Side-chain replacements in a minibinder against an Amycolatopsis DNA nickase

The target was a DNA nickase from Amycolatopsis, with the sequence: MAAPTRTDLITVITDDHRDVERVFAELESEPGAGDRKDVVDHVIAELVRHSVAEEQLVYRAAREHLDDGDEIADHEIEKHAETEKLMKRLERESPGEPEYEELLGKLIADVRRHIRDEETGLLPRLREACSAGELDQLGERVLAAKKVAPSPRRRI

The starting binder was: MSRRRRRRRRRARRRAEKLYIKVMFILKKLLREARRNGAPPEDIDEPFQLIAALVAEEVEEAMRQ

Predicted structure:
Amino acid sequence: MAAPTRTDLITVITDDHRDVERVFAELESEPGAGDRKDVVDHVIAELVRHSVAEEQLVYRAAREHLDDGDEIADHEIEKHAETEKLMKRLERESPGEPEYEELLGKLIADVRRHIRDEETGLLPRLREACSAGELDQLGERVLAAKKVAPSPRRRI
Amino acid sequence: MSRRRRRRRRRARRRAEKLYIKVMFILKKLLREARRNGAPPEDIDEPFQLIAALVAEEVEEAMRQ
């Protein structure tokens, strides 16, 4: 019998965080790579998909299960909106300009901070407050959304 | 597949991702506003996921052209 696949909401979200960090590390280690804009635009697409899952599924669970869930959800959505301003600027601009690299560094820092805060605060609280069945169901919804998003760019 | 066809596919993929990003930002803004105006969570979440899936499907279809 095959081992169960871990698909609960927390695991799927955390896996997304590891994938995003892997791309960020690649960007930082290869600042002159010829495909830099393609890699940045792809990680932006992944962040947009990821933030959709957070706003519609993760933060809804927070509203439903945590006493301060509405405040948490509203605050995180505001942070998403601020980070999206950086994403929009980067999408329009090109590597090689000093401003592009400054914006990219700020995006990376903001996303890393968001990830750390979620993984040390909100996500552990949701794992404690939500049933395993609910987390499994929500995780399946995130995975379904990932299957219809644009395919990840292949690394060269 | 020829080198010319692979370049065309790569350019189409970039345009598709750019479109996906723009449409999803617009959709997120609209649905955030609906939630702020009191729309019940169930009225927001399922339609949003459906719309996101339809957008992604159109993007993938465009990439096949």

All structures and binding outcomes described here were predicted by computation, and none was measured in an assay.

The first variant, Phe25Tyr in the binder's first helix, improved predicted binding. The phenylalanine had lain against target Val48, Glu84, Met87 and Lys88. Tyrosine kept this packing, apart from Met87, and added a hydrogen bond to target Glu91. Its hydroxyl probably suited the polar rim of this partly hydrophobic patch. The variant became the parent sequence.

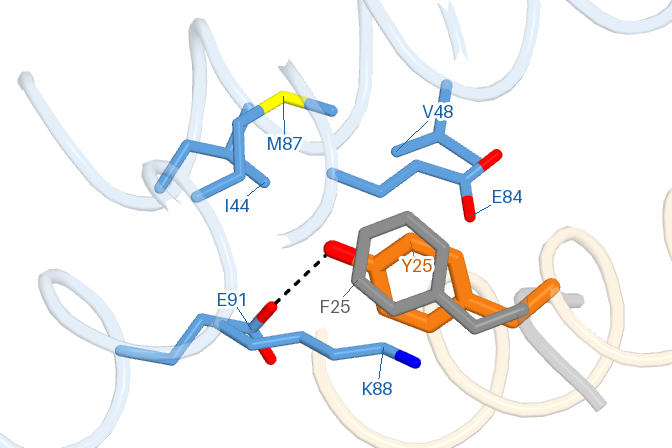
Phe25Tyr, with the old side chain in gray, the new one in orange, and target residues including Val48, Glu84, Lys88 and Glu91 in blue. The close-ups each come from a single predicted structure, whose polar contacts are dashed; the text counts only contacts that most of the models share.

Tyr20Asn in the first helix, together with Asp45Asn in the second, scored far below the parent sequence. The tyrosine had covered target Arg49, Ala149 and Pro150, whereas asparagine only grazed Arg49. Neutralizing binder Asp45 also removed its salt bridge to target Arg60. Either loss could have been responsible.

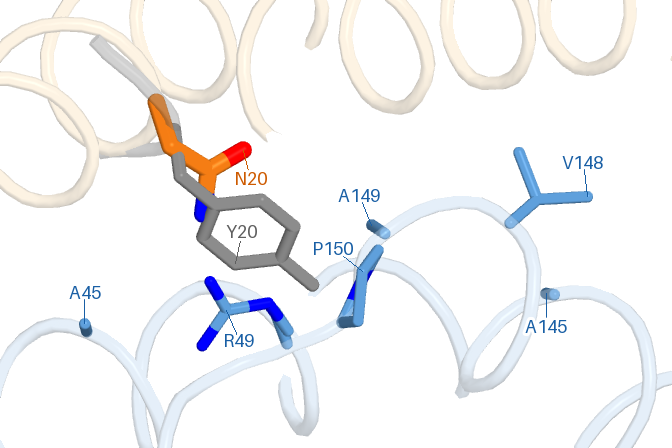
Tyr20Asn beside target Arg49, Ala149 and Pro150.

With Ile21Leu and Arg35Asp, predicted binding was essentially unchanged. Leucine traded contact with target Ala45 for Ile44, Val48 and Glu91. Binder Arg35 had paired with target Asp70 while lying against the like-charged Arg63, and aspartate paired with Arg63 instead. This mixed surface seemed able to offer a partner to either charge. Neither replacement was kept.

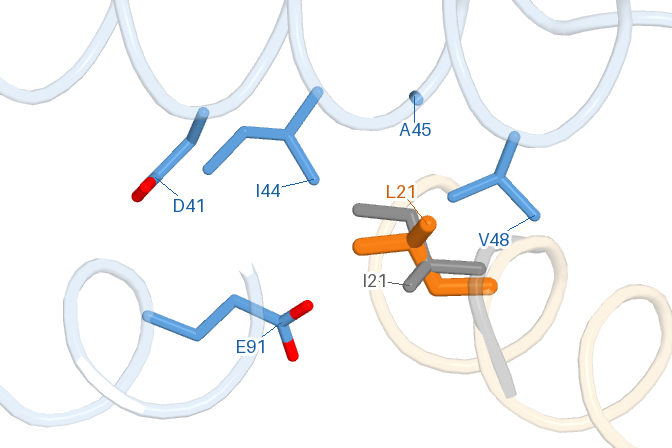
Ile21Leu among target Ile44, Ala45, Val48 and Glu91.

Combining Leu31Lys with Arg35Gly greatly reduced predicted binding. The leucine had rested on target Glu55 and Gln56, which lysine hardly engaged, and glycine gave up the arginine's contacts with target Arg63 and Asp70. Glycine may also have loosened the helix, but the effects could not be separated.

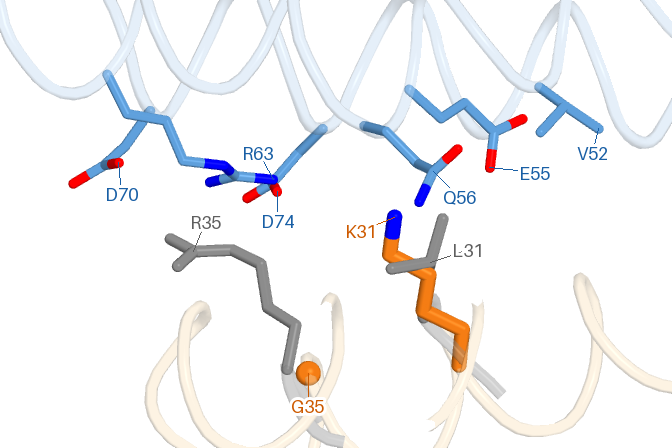
Leu31Lys and Arg35Gly facing target Glu55, Gln56, Arg63 and Asp70.

Tyr20His scored far below the parent sequence. The smaller ring still met target Arg49 but no longer reached Ala149 or Pro150. The binder shifted on the target, and its Lys28 lost packing against target Ser51, Glu55 and Glu84, so the cost may have extended well beyond the replaced residue.

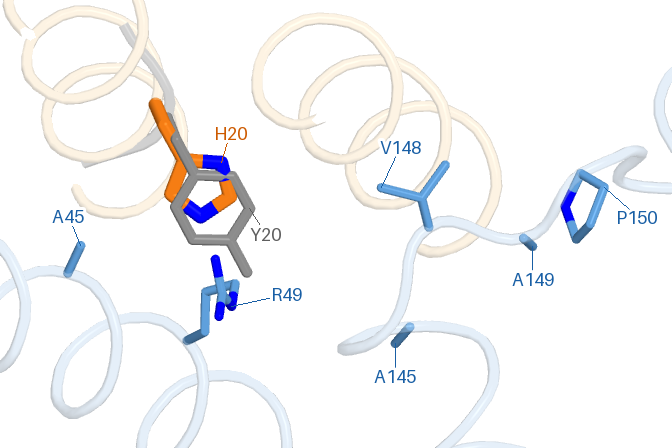
Tyr20His near target Ala45, Arg49, Ala149 and Pro150.

At the same position, Tyr20Glu reduced predicted binding. Glutamate exchanged the ring's packing for a salt bridge to target Arg49. Binder Glu17 also paired with that arginine and stopped packing against target His42. The charge pairing perhaps made up for part of the lost aromatic surface, since the decline was milder than with histidine.

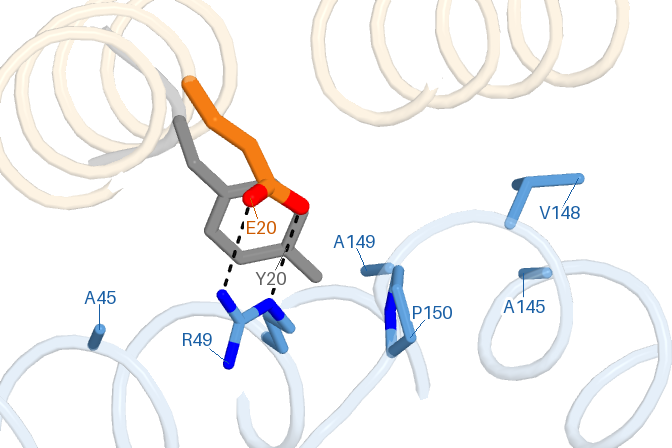
Tyr20Glu with target Arg49, Ala149 and Pro150.

Predicted binding was sharply reduced by Arg14Phe. The arginine, early in the first helix, had formed a salt bridge to target Asp38, and the variant could not be placed reliably on the target. An uncharged ring was presumably a poor match for this acidic spot.

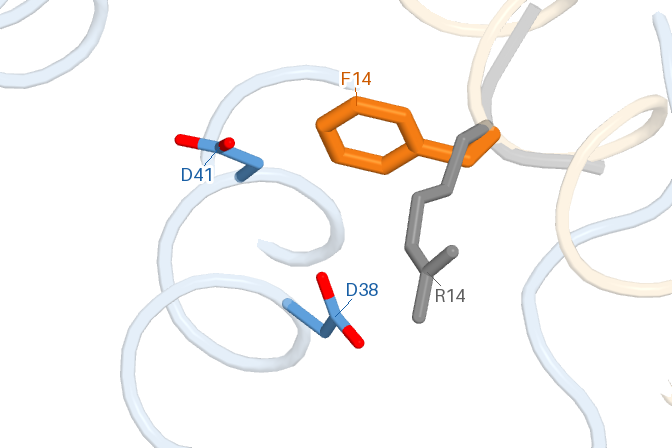
Arg14Phe beside target Asp38 and Asp41.

The Lys28His variant scored far below the parent sequence. Lysine had sat in the middle of the interface, hydrogen bonded to target Ser51, packed against Val52 and Glu55, and paired with Glu84. Histidine retained much of the packing and made hydrogen bonds to Glu55 and Glu84, but lost the salt bridge and the bond to Ser51. A short, mostly neutral ring probably served this acidic patch less well than a flexible cation.

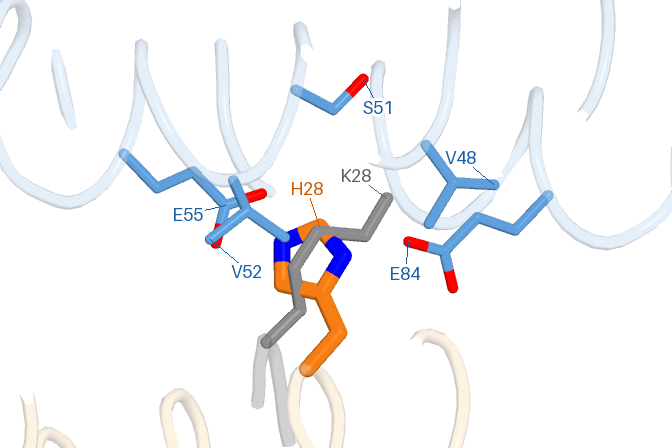
Lys28His among target Ser51, Val52, Glu55 and Glu84.

Glu17Asp, which shortened the side chain by a methylene, reduced predicted binding. The hydrogen bond to target His42 survived, but packing against His42 and Pro150 disappeared, as did some around binder Lys28. Since the charge was the same, lost packing seemed the likelier cause.

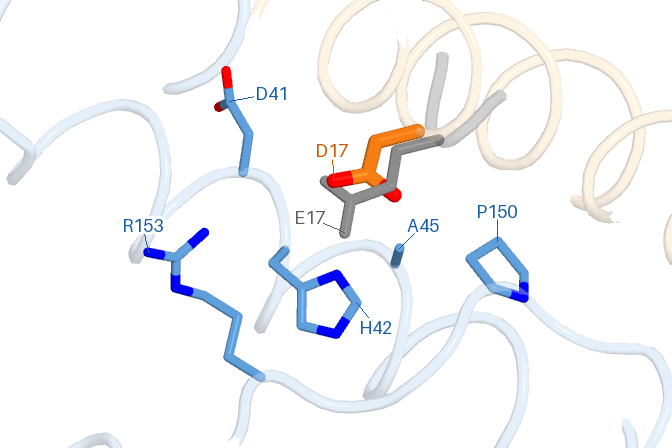
Glu17Asp near target Asp41, His42 and Pro150.

Pairing Tyr20His with Phe48Val improved predicted binding. Histidine only brushed target Ala45, while valine, in the second helix, kept the phenylalanine's contact with target Gln56 and gave up Val52. Binder Arg14 and Ile21 gained packing against target Asp38 and Glu91, respectively, and binder Asp45 gained a backbone hydrogen bond to target Gln56. Because Tyr20His alone had fared so badly, valine made the difference in this background, possibly by letting the helices settle differently, although the local contacts did not explain it. Both replacements entered the parent sequence.

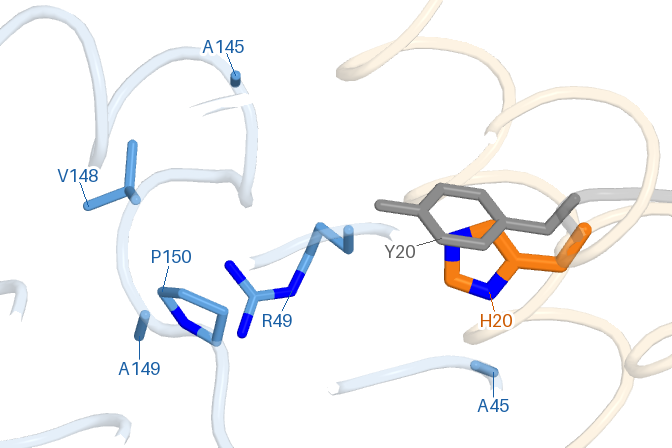
Tyr20His shown with target Ala45, Arg49 and Pro150.

Ile21Pro scored far below this new parent sequence. Isoleucine had packed against target Ile44, Ala45 and Glu91, and with proline no dependable arrangement of the complex emerged. Proline lacks a backbone amide hydrogen, so it probably disturbed the first helix as well as that packing.

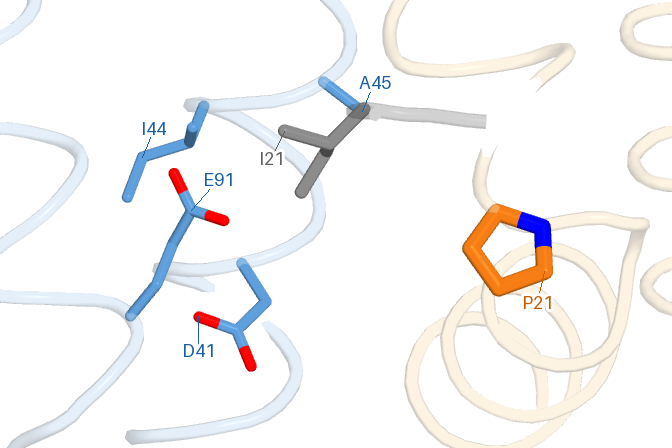
Ile21Pro laid onto the earlier design's pose, near target Ile44, Ala45 and Glu91.

With Arg32His, predicted binding was reduced. Arginine had bridged target Glu55 and Glu84 while leaning on Ile77, but histidine offered only a hydrogen bond to Glu55. As at binder position 28, reach and positive charge both appeared useful.

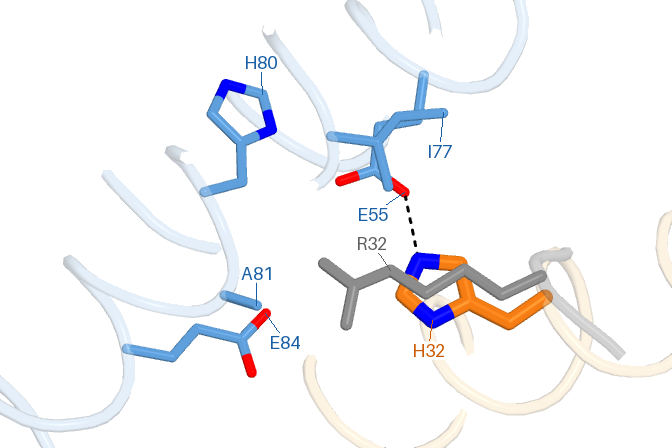
Arg32His facing target Glu55, Ile77 and Glu84.

Ala52Ser and Ala53Gly, neighbors in the second helix, left predicted binding about unchanged. Both alanines had made only glancing contact with the target. Serine now packed against target Ala145, and glycine formed a hydrogen bond with it, backbone to backbone. Lower helix propensity may have offset the closer fit, and the pair was not carried forward.

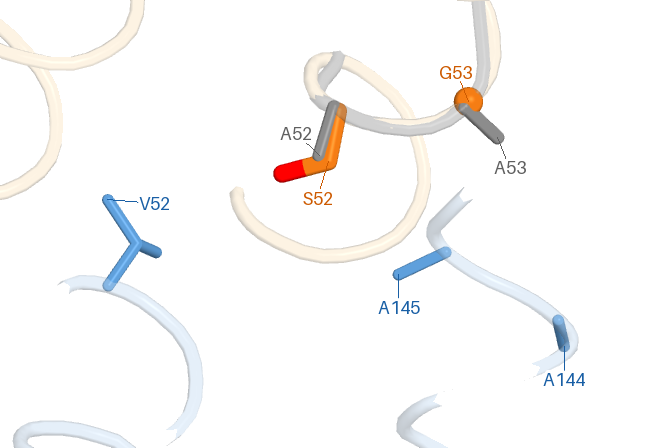
Ala52Ser and Ala53Gly beside target Ala144 and Ala145.

On its own, Asp45Asn greatly reduced predicted binding. In this parent sequence, the aspartate formed salt bridges to target Arg60 and Arg141. Asparagine lost these, although it packed against and hydrogen bonded to target Gln56. With the side chains so similar in shape, the result pointed to the negative charge.

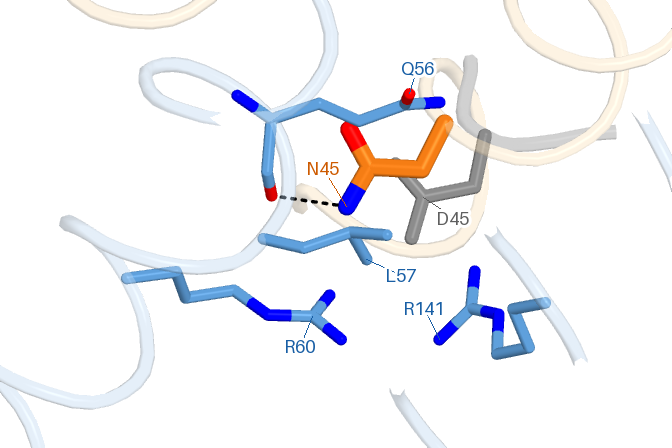
Asp45Asn among target Gln56, Arg60 and Arg141.

The binder replacement Val48Leu scored far below the parent sequence. Valine had rested against target Gln56, and the leucine variant had no well-defined placement. Size alone could not account for this, because earlier designs had accommodated the larger phenylalanine.

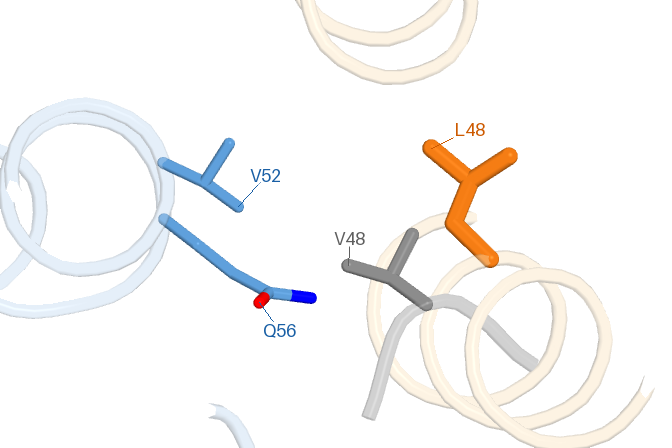
Binder Val48Leu near target Val52 and Gln56.

Leu27Val with Arg32Lys strongly reduced predicted binding. The leucine had touched target Val52, and the arginine had engaged target Glu55, Glu84 and Ile77. The new complex was too uncertain for its contacts to be read. Shorter reach at either position, or loss of the broad guanidinium group, could have contributed.

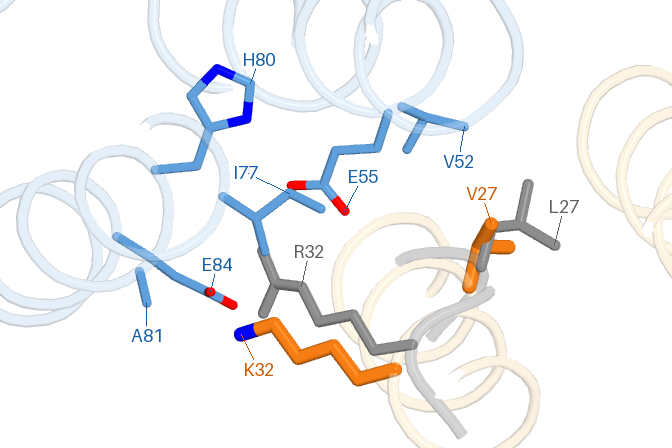
Leu27Val and Arg32Lys with target Val52, Glu55, Ile77 and Glu84.

The variant carrying Ile21Ala and Lys28Leu scored far below the parent sequence. It gave no trustworthy model of the complex. Alanine removed most of the side chain that had met target Ile44 and Ala45, and leucine could not reproduce the lysine's polar bonds to target Ser51 and Glu84. The share owed to each replacement remained unknown.

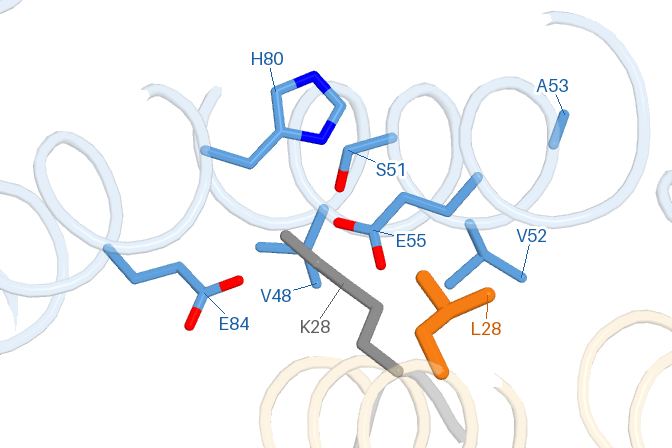
Lys28Leu laid onto the earlier design's pose, among target Ser51, Val52, Glu55 and Glu84.

Glu17Val improved predicted binding and was kept. Valine gave up the glutamate's hydrogen bond and packing with target His42 and lay against target Asp41 instead. Binder His20 settled onto target Ala45, and binder Ala56 onto target Lys146. Taken with Glu17Asp, this suggested that packing mattered more here than the hydrogen bond, and removing a negative charge near target Asp41 may also have helped.

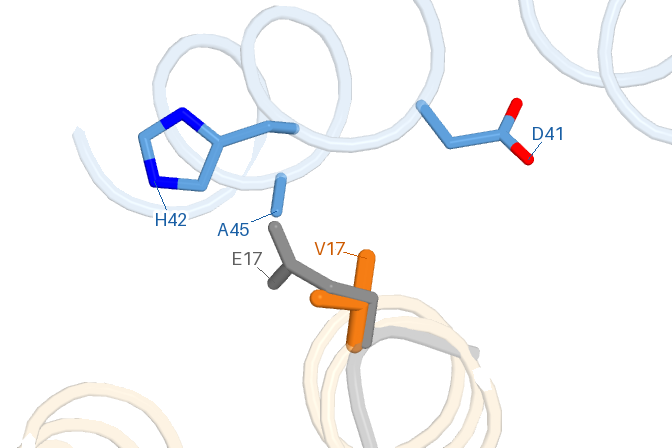
Glu17Val beside target Asp41, His42 and Ala45.

The best design overall carried Glu17Val, Tyr20His, Phe25Tyr and Phe48Val. It scored far above the starting binder, and its interface was predicted with confidence. Its sequence was: MSRRRRRRRRRARRRAVKLHIKVMYILKKLLREARRNGAPPEDIDEPVQLIAALVAEEVEEAMRQ

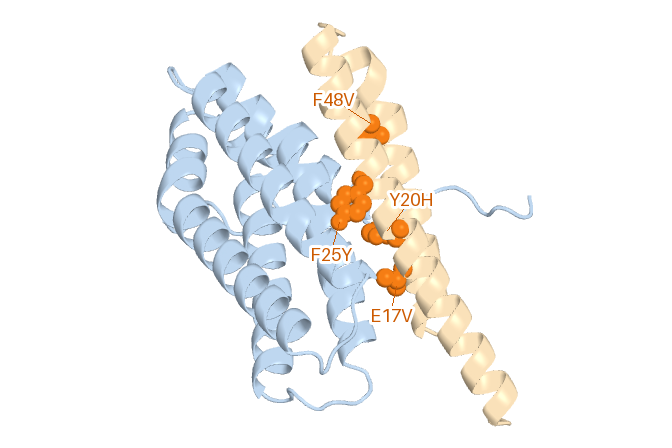
The whole final complex, with the target in pale blue, the binder in pale orange, and side chains that differ from the start as orange spheres.

The predictions favored a first helix that matched the target's acidic residues with long, positive side chains: binder Arg14 at target Asp38, and binder Lys28 and Arg32 at the target's Glu55 and Glu84 patch. Between these, they favored a nonpolar valine at binder position 17, an aliphatic residue at 21 over target Ile44 and Ala45, and a tyrosine at 25 that could cover target Val48 while bonding to Glu91. On the second helix, they favored a negative charge at binder position 45 near target Arg60, and valine at binder position 48 against target Gln56.

Predicted binding suffered with histidine at binder position 28 or 32, phenylalanine at 14, aspartate at 17, proline at 21, asparagine at 45 or leucine at 48. Binder position 20 depended on its context: every replacement of the tyrosine scored lower while Phe48 remained, yet histidine was accepted alongside valine at 48.